# What makes a better minibinder for a Sedimentibacter polyketide cyclase-like protein?

The awkward thing about this site is that it is greasy and charged at once. The target, a polyketide cyclase/dehydrase/lipid transport protein from Sedimentibacter, offers small hydrophobic patches hemmed in by lysines and acids, next to a turn with exposed backbone. A binder has to cover the grease, pair the charges and satisfy that backbone together.

The structures here are models, and each effect on binding is a prediction scored from those models; nothing was measured.

Target: MSVIKKSIVIDRPAEKVYKLGTDPTKWHEWYVGLSKPEEMLGNGETGTKMTLKYKILGVDLPISCEIVENTEKGDCYVWKGIIKGAINSTQIWTYVPEEESTEVMIDIEYEVPGNILGKLADILVVEKIQDSAMEETLKQLKAICEA

Starting binder, 94 residues: SFDFDFDFDLDDSDYKYIDIVKFLKKVVYDYLNNGKYDSIEDAVKVAKDYMKKNGISDKLTDIIEDIIRENLEQNDDANDHTYKQLFLLLKLLN

Predicted complex (target, then binder):
Amino acid sequence: MSVIKKSIVIDRPAEKVYKLGTDPTKWHEWYVGLSKPEEMLGNGETGTKMTLKYKILGVDLPISCEIVENTEKGDCYVWKGIIKGAINSTQIWTYVPEEESTEVMIDIEYEVPGNILGKLADILVVEKIQDSAMEETLKQLKAICEA
Amino acid sequence: SFDFDFDFDLDDSDYKYIDIVKFLKKVVYDYLNNGKYDSIEDAVKVAKDYMKKNGISDKLTDIIEDIIRENLEQNDDANDHTYKQLFLLLKLLN
Repeated sequence: MSVIKKSIVIDRPAEKVYKLGTDPTKWHEWYVGLSKPEEMLGNGETGTKMTLKYKILGVDLPISCEIVENTEKGDCYVWKGIIKGAINSTQIWTYVPEEESTEVMIDIEYEVPGNILGKLADILVVEKIQDSAMEETLKQLKAICEA
Repeated sequence: SFDFDFDFDLDDSDYKYIDIVKFLKKVVYDYLNNGKYDSIEDAVKVAKDYMKKNGISDKLTDIIEDIIRENLEQNDDANDHTYKQLFLLLKLLN
């Protein structure tokens, strides 16, 4: 099991960052490797289910996502998703208001079955690639929000 | 953009890996869009020969060869993120 914890400050109000960041129809515009939803039951609220593809090293990996939390909690917005399939993952995204800015924090736990990637049995290499992908993902979210 | 944004200093080996990744991207693009190669295996052989010529180990060449073959079989232009990931693979394992 591998863990990614990262944060970024986006110079836009949290309500706007959260609205864009939790819209599954927009994820392919900024989330590195993630496709448009192929089937979606729901509109992004808690209980929404969908299938997607996640691209790593040019290879499409089929996954499903269930949104298990998408709500305001105290002074923050929280999104939680359960991803299953070729990659199993639990993701928590927290959107913390800071005046006219937002701190976006991610806490991602994931595992990749070695037999799915075949020749890439090196867990540490996959961890480095995924760490880089998520850092870039946060930078792309920042860029699209601030555009 | 195909140009990588890096948070770290690049050494001489990194520029070699960038050149290799650019060549691999061109092989994939030429097969999919320009009809340059008669088969996937012809394109894969070109990619393989280039990597070996440029000092990539047999083990890593085999791994990347399979990745390239999969991209060609999907009939899908790999995006810049895929090639950044290939660069990291070369940097970390070669």

On the target, L57 and G58 form the turn, flanked by strand residues K55, I56, V59 and D60. A helix supplies V125, K128, I129, S132 and E136, with V32 nearby. The binder meets them mostly with helices 3 and 4. In the starting model, binder I67, L86 and Q85 cover L57, Q74 and T82 hydrogen-bond to the backbone of G58, and K84 pairs with E136.

Each trial changes the best design so far, and a swap is kept only if the prediction improves.

## Trial 1: K22->Y

Once K22->Y is made in helix 1, the binder is predicted to grip the target about as tightly as before, so the best design so far stays put. Neither K22 nor Y22 has a steady target contact. The salt bridge from binder D66 to target K119 drops out of the model, apparently at little cost. The likely reason for the flat result is that this position lies off the interface.

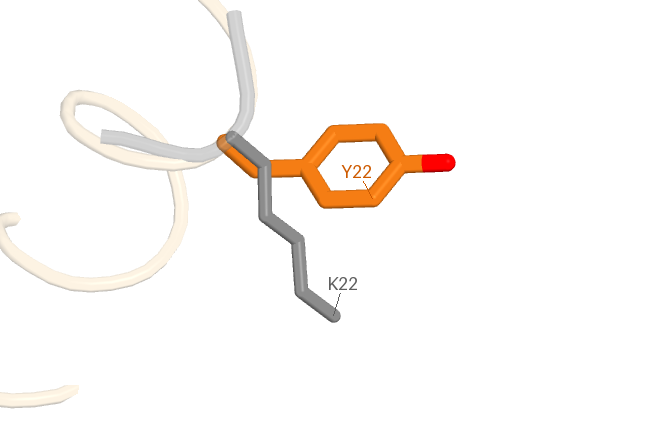
Close-up of K22->Y, with the old side chain gray, the new one orange and the target blue; no target residue is close enough to be drawn. Each close-up shows one of several predicted models, with close polar atoms joined by dashes; a bond that most other predictions lack is treated as absent in the text.

## Trial 2: L32->K

Relative to the best design so far, L32->K makes an equivalent binder by prediction, and it is not carried forward. This is a drastic change, greasy to positively charged, but residue 32 in helix 1 has no steady target contact before or after. Chemistry the target never meets probably matters little to binding.

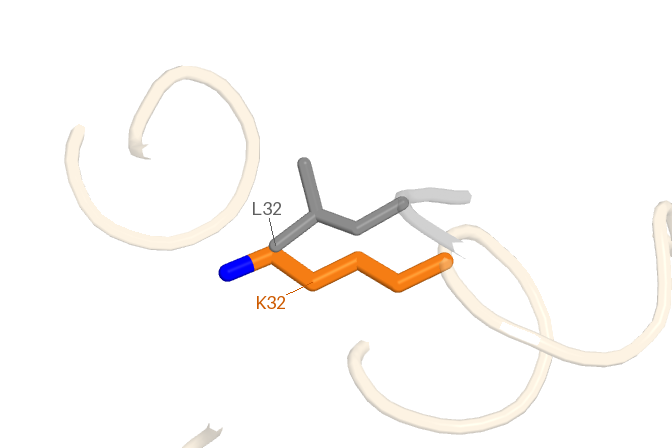
Close-up of L32->K, with no target residue close enough to be drawn.

## Trial 3: E70->A/N71->F/L86->N

E70->A/N71->F/L86->N was evaluated for its effect on binding, and the predicted call is strongly unfavorable; the best design so far stands. Before the swaps, E70 and N71 in helix 3 lie against target V59 and G58, and L86 in helix 4 covers L57. Afterward the model offers no docked arrangement worth trusting, so the new contacts can't be read. Replacing greasy L86 with polar asparagine may hurt, but this trial can't divide the blame.

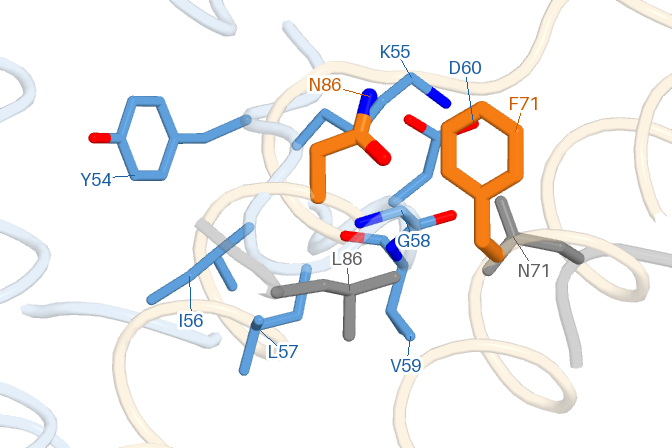
Close-up of N71->F and L86->N, with the variant laid onto the earlier design's pose, near target residues Y54 through D60.

## Trial 4: L86->A

The L86->A variant is set against the best design so far, and its predicted binding is far inferior, so it is dropped. Here the swap stands alone. L86 covers target L57 in the current model; with alanine, no reliable docked pose emerges. The plain inference is size: alanine is still nonpolar but has much less surface to offer L57.

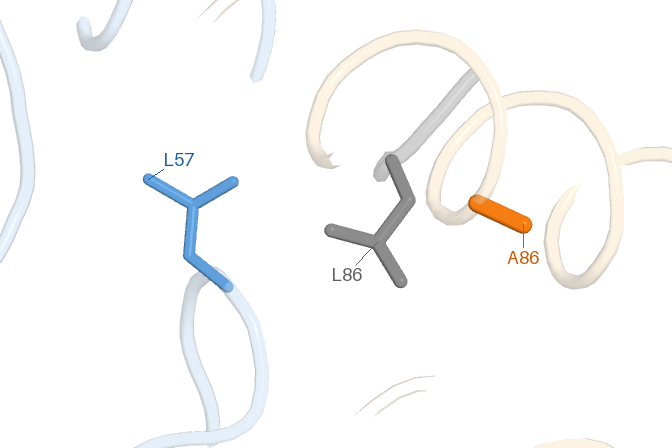
Close-up of L86->A beside target L57.

## Trial 5: A78->P/N79->D/L92->D

The entry for A78->P/N79->D/L92->D reads: predicted to be stabilizing for binding. The trio becomes the best design so far. In helix 4, L92 already lies along target K128; D92 keeps that contact and adds a salt bridge. In the loop, P78 has no steady contact and D79 only grazes K55. N71 now hydrogen-bonds to the backbone of L57, while D66 and D76 lose their salt bridges to K119 and K55. Opposite charge at K128 is an attractive explanation, but the three swaps are not separated.

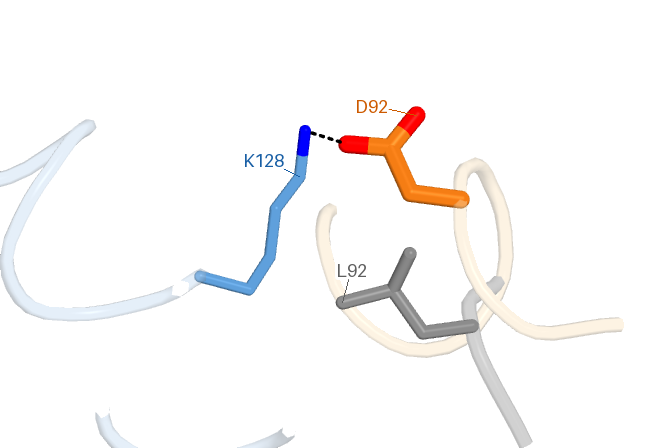
Close-up of L92->D beside target K128.

## Trial 6: E70->W/N71->M/K84->T

Once E70->W/N71->M/K84->T is made, the binder is predicted to grip the target much more loosely, and the previous design is kept. W70 still covers V59 and also reaches K119. M71, though, loses N71's contact with G58 and its hydrogen bond to the backbone of L57, and T84 loses K84's salt bridge with E136. The whole pose shifts, and Q74 gives up its backbone hydrogen bonds. Lost polar pairing probably outweighs the added tryptophan surface, though no single swap can be blamed.

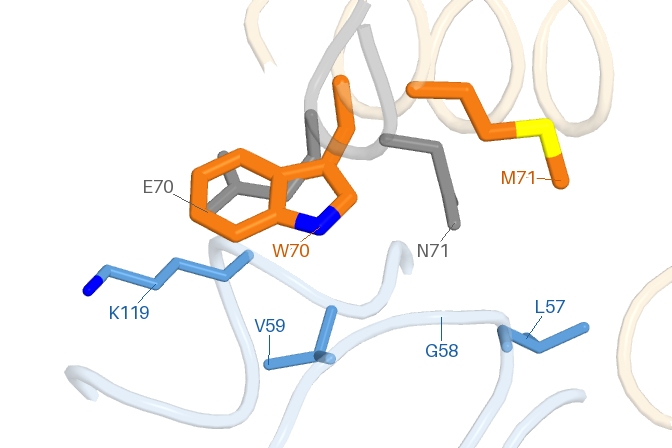
Close-up of E70->W and N71->M near target L57, G58, V59 and K119.

## Trial 7: L88->F

Relative to the best design so far, L88->F makes a far poorer binder by prediction, and it is not adopted. L88, in helix 4, only brushes target S132, and F88 has no steady contact at all. The lost contact is too slight to explain so large a drop. Phenylalanine's bulk may be hard to accommodate here, but that is a guess.

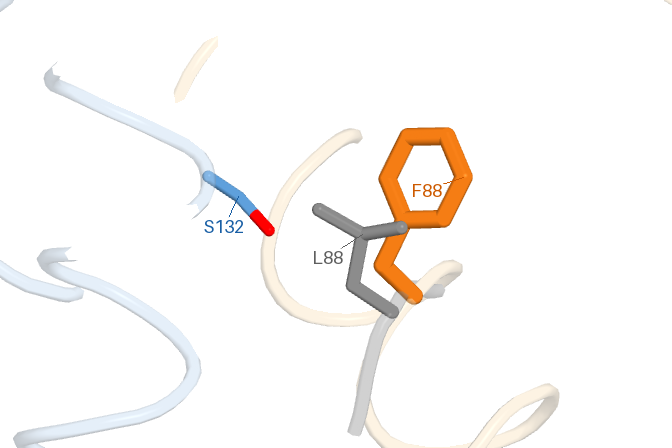
Close-up of L88->F beside target S132.

## Trial 8: L89->I

L89->I was evaluated for its effect on binding, and the predicted call is neutral; the leucine stays. In helix 4, L89 rests on target V125 and I129. I89 keeps both and adds L57, while binder L93 picks up V125. The two side chains are equally greasy and similar in size, which fits the small effect.

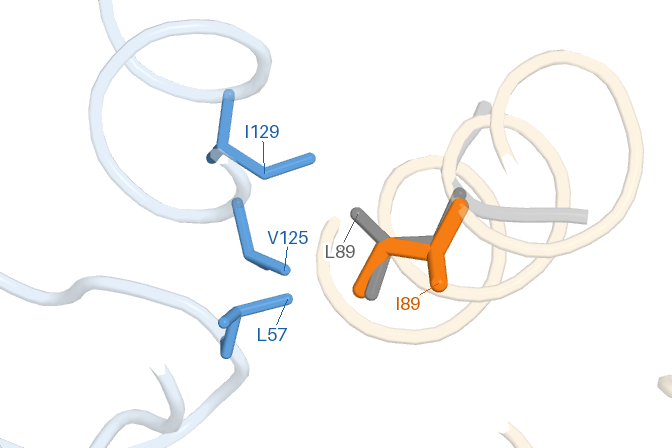
Close-up of L89->I near target L57, V125 and I129.

## Trial 9: H81->Q

The H81->Q variant is set against the best design so far, and its predicted binding is superior, so Q81 is carried forward. Residue 81, in helix 4, sits against target V32 both before and after. The listed contacts therefore don't explain the gain.

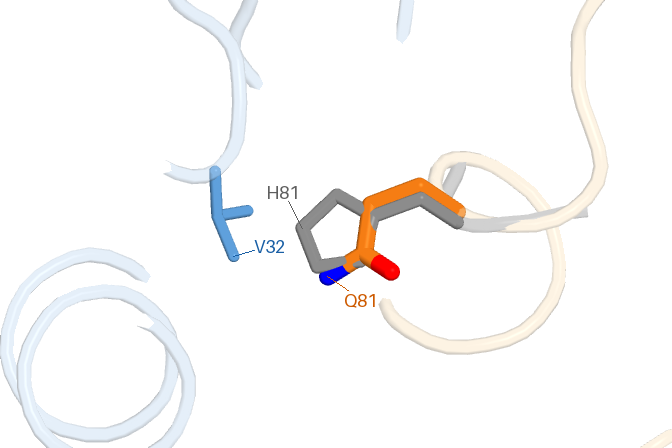
Close-up of H81->Q beside target V32.

## Trial 10: Q85->E

The entry for Q85->E reads: predicted to be neutral for binding. Q85 is retained. This helix 4 side chain hydrogen-bonds to the backbone of target L57 and also lies against L57 and I129. E85 preserves all of that. Glutamate is close to glutamine in size and still polar, so the added negative charge seems to matter little here.

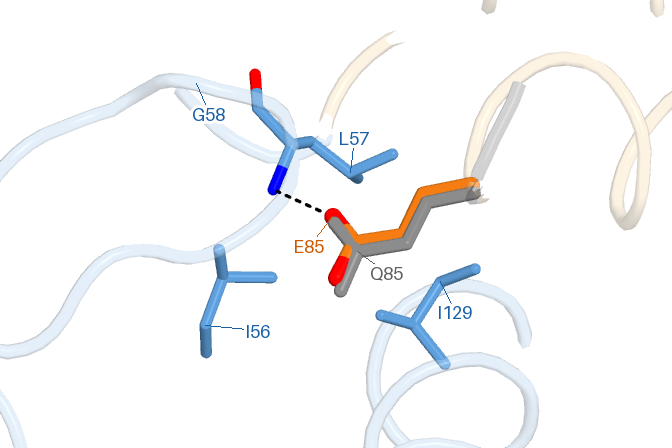
Close-up of Q85->E near target I56, L57, G58 and I129.

## Trial 11: D14->E

Once D14->E is made in helix 1, the binder is expected to hold the target about as tightly as before, and the best design so far is unchanged. Neither acid has a steady target contact. Binder N75 gains a hydrogen bond to the backbone of G58, with no clear benefit. Same charge, slightly longer side chain, away from the target: a small effect is unsurprising.

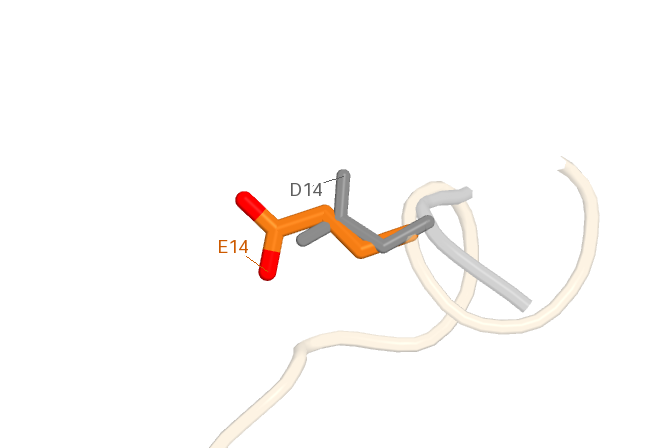
Close-up of D14->E, with no target residue close enough to be drawn.

## Trial 12: E73->K/Q81->H/D92->Y

Relative to the best design so far, E73->K/Q81->H/D92->Y makes an equivalent binder by prediction, and none of it is kept. K73, in helix 3, has no steady contact, as before. H81 still covers V32. Y92 stays against K128 but, lacking a negative charge, loses the salt bridge. The pose also shifts: D66 regains K119 and L86 regains L57, while I63 and E70 lose contacts. Gains and losses may offset each other, but the individual effects are hidden.

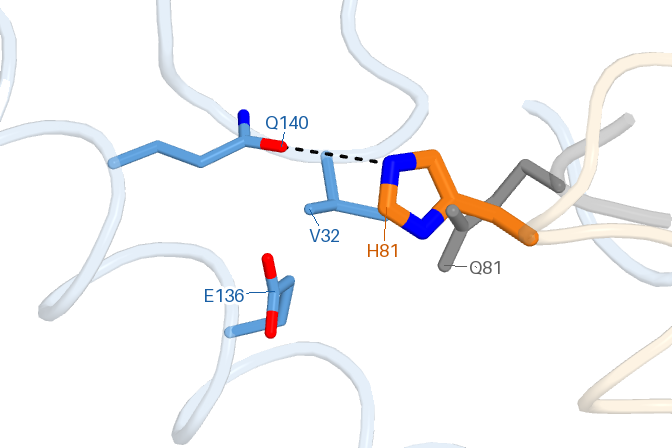
Close-up of Q81->H near target V32, E136 and Q140.

## Trial 13: N71->F

N71->F was evaluated for its effect on binding, and the predicted call is strongly unfavorable, so N71 remains. This swap also appeared in trial 3, and here it is alone. N71 hydrogen-bonds to the backbone of L57 and rests on G58; F71 merely grazes both. Q74 also loses its hydrogen bond to G58. Phenylalanine is bulkier and its side chain can't replace asparagine's hydrogen bond, which likely accounts for much of the loss.

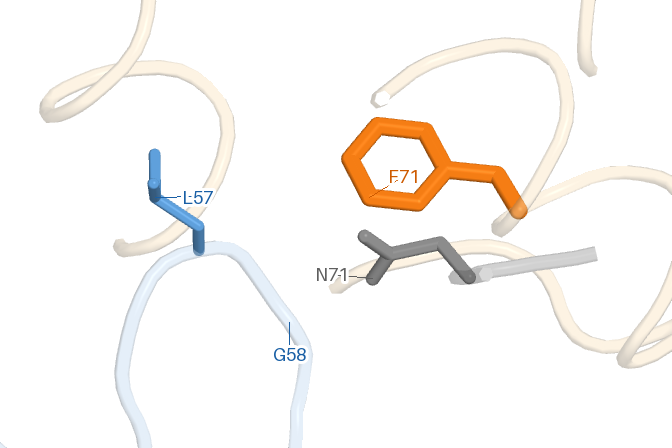
Close-up of N71->F beside target L57 and G58.

## Trial 14: E70->G/D79->N/Q85->I

The E70->G/D79->N/Q85->I variant is set against the best design so far, and its predicted binding is far inferior; it goes no further. Beforehand, E70 covers V59 and K119, D79 grazes K55, and Q85 serves L57 and I129. Afterward the model has no dependable pose to inspect. Glycine removes E70's side chain and isoleucine can't make Q85's side-chain hydrogen bond, so either could contribute.

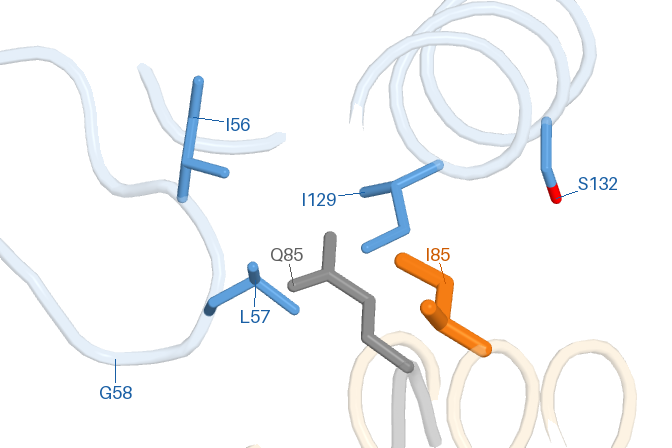
Close-up of Q85->I near target I56, L57, G58, I129 and S132.

## Trial 15: I63->V

The entry for I63->V reads: predicted to be neutral for binding. I63 is kept. In helix 3 it lies against target A121 and V125, whereas the shorter V63 only skims V125. Meanwhile L86 regains L57 and L93 reaches V125, which may compensate.

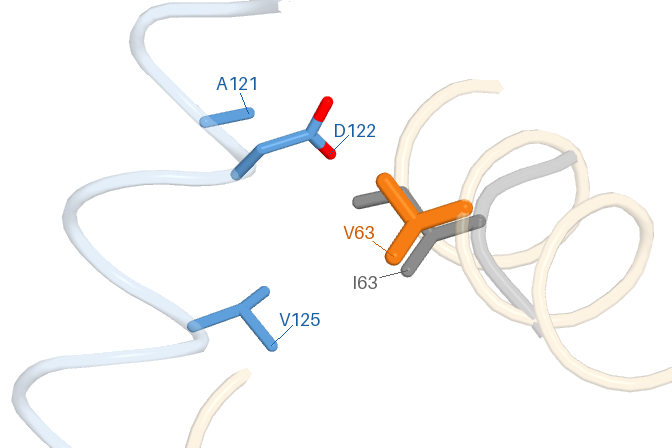
Close-up of I63->V near target A121, D122 and V125.

## Trial 16: F8->E

Once F8->E is made, the binder is predicted to grip the target about as tightly as the best design so far, which is left as it was. Residue 8 is in a loop with no steady target contact in either form, so even this greasy-to-acidic change probably goes unnoticed by the target.

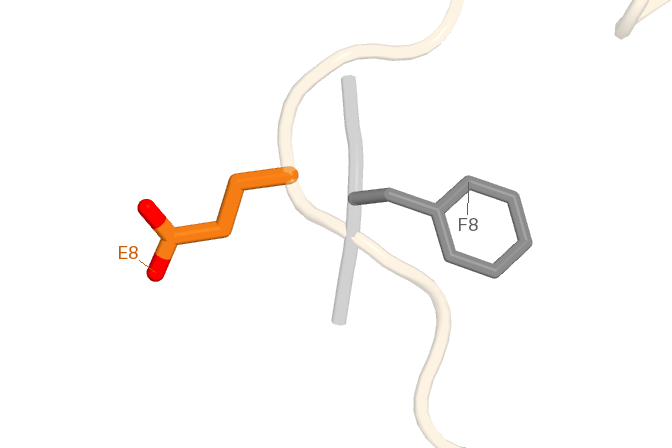
Close-up of F8->E, with no target residue close enough to be drawn.

## Trial 17: E70->L/D76->K/L88->V

Relative to the best design so far, E70->L/D76->K/L88->V makes a better binder by prediction, and all three swaps are carried forward. L70 keeps E70's contacts with V59 and K119. K76 trades a clash of like charge with D60 for a salt bridge, though it now sits near K55. V88 covers K128, I129 and S132, where L88 only brushed S132. Better charge pairing and greasy cover are plausible reasons, but their shares are unknown.

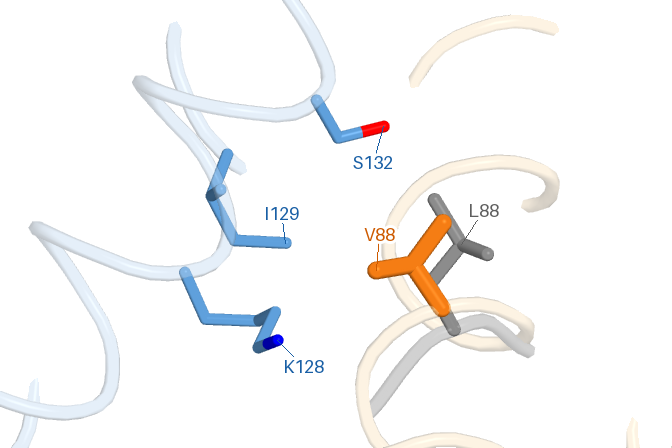
Close-up of L88->V near target K128, I129 and S132.

## The final design, and what this target wants

The design from trial 17 is the overall best, predicted to bind far better than the start.

Final binder: SFDFDFDFDLDDSDYKYIDIVKFLKKVVYDYLNNGKYDSIEDAVKVAKDYMKKNGISDKLTDIIEDIIRLNLEQNKDPDDQTYKQLFVLLKDLN

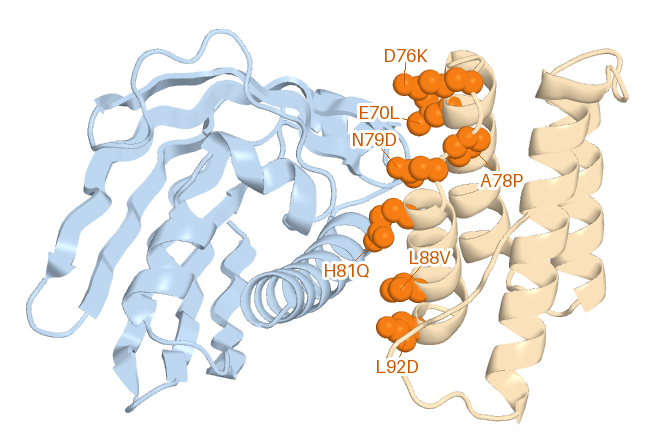
The whole final complex, target pale blue and binder pale orange, with side chains that differ from the start shown as orange spheres.

The predictions favor keeping N71, whose small polar side chain serves the backbone at L57 and G58; phenylalanine there is costly on its own. Q74 and T82 address the same turn but were never swapped. At 85, glutamine or glutamate works, while isoleucine appears only in a failed combination.

For grease, keep a large nonpolar side chain at 86: alanine fails alone, even though leucine's contact with L57 comes and goes between models. Positions 63 and 89 tolerate similar branched side chains. At 88, avoid phenylalanine; valine belongs to a successful trio. Leucine at 70 does too, while alanine, glycine and tryptophan there appear only in failed combinations.

For charge, the models favor an acid at 92 facing K128 and a lysine at 76 facing D60, both with the doubt that comes from grouped swaps. Keeping K84 opposite E136 is sensible but not isolated. Glutamine at 81 is favored over histidine, for reasons the contacts don't show. Positions 8, 14, 22 and 32 lie off the interface, and the swaps tried there barely move the prediction.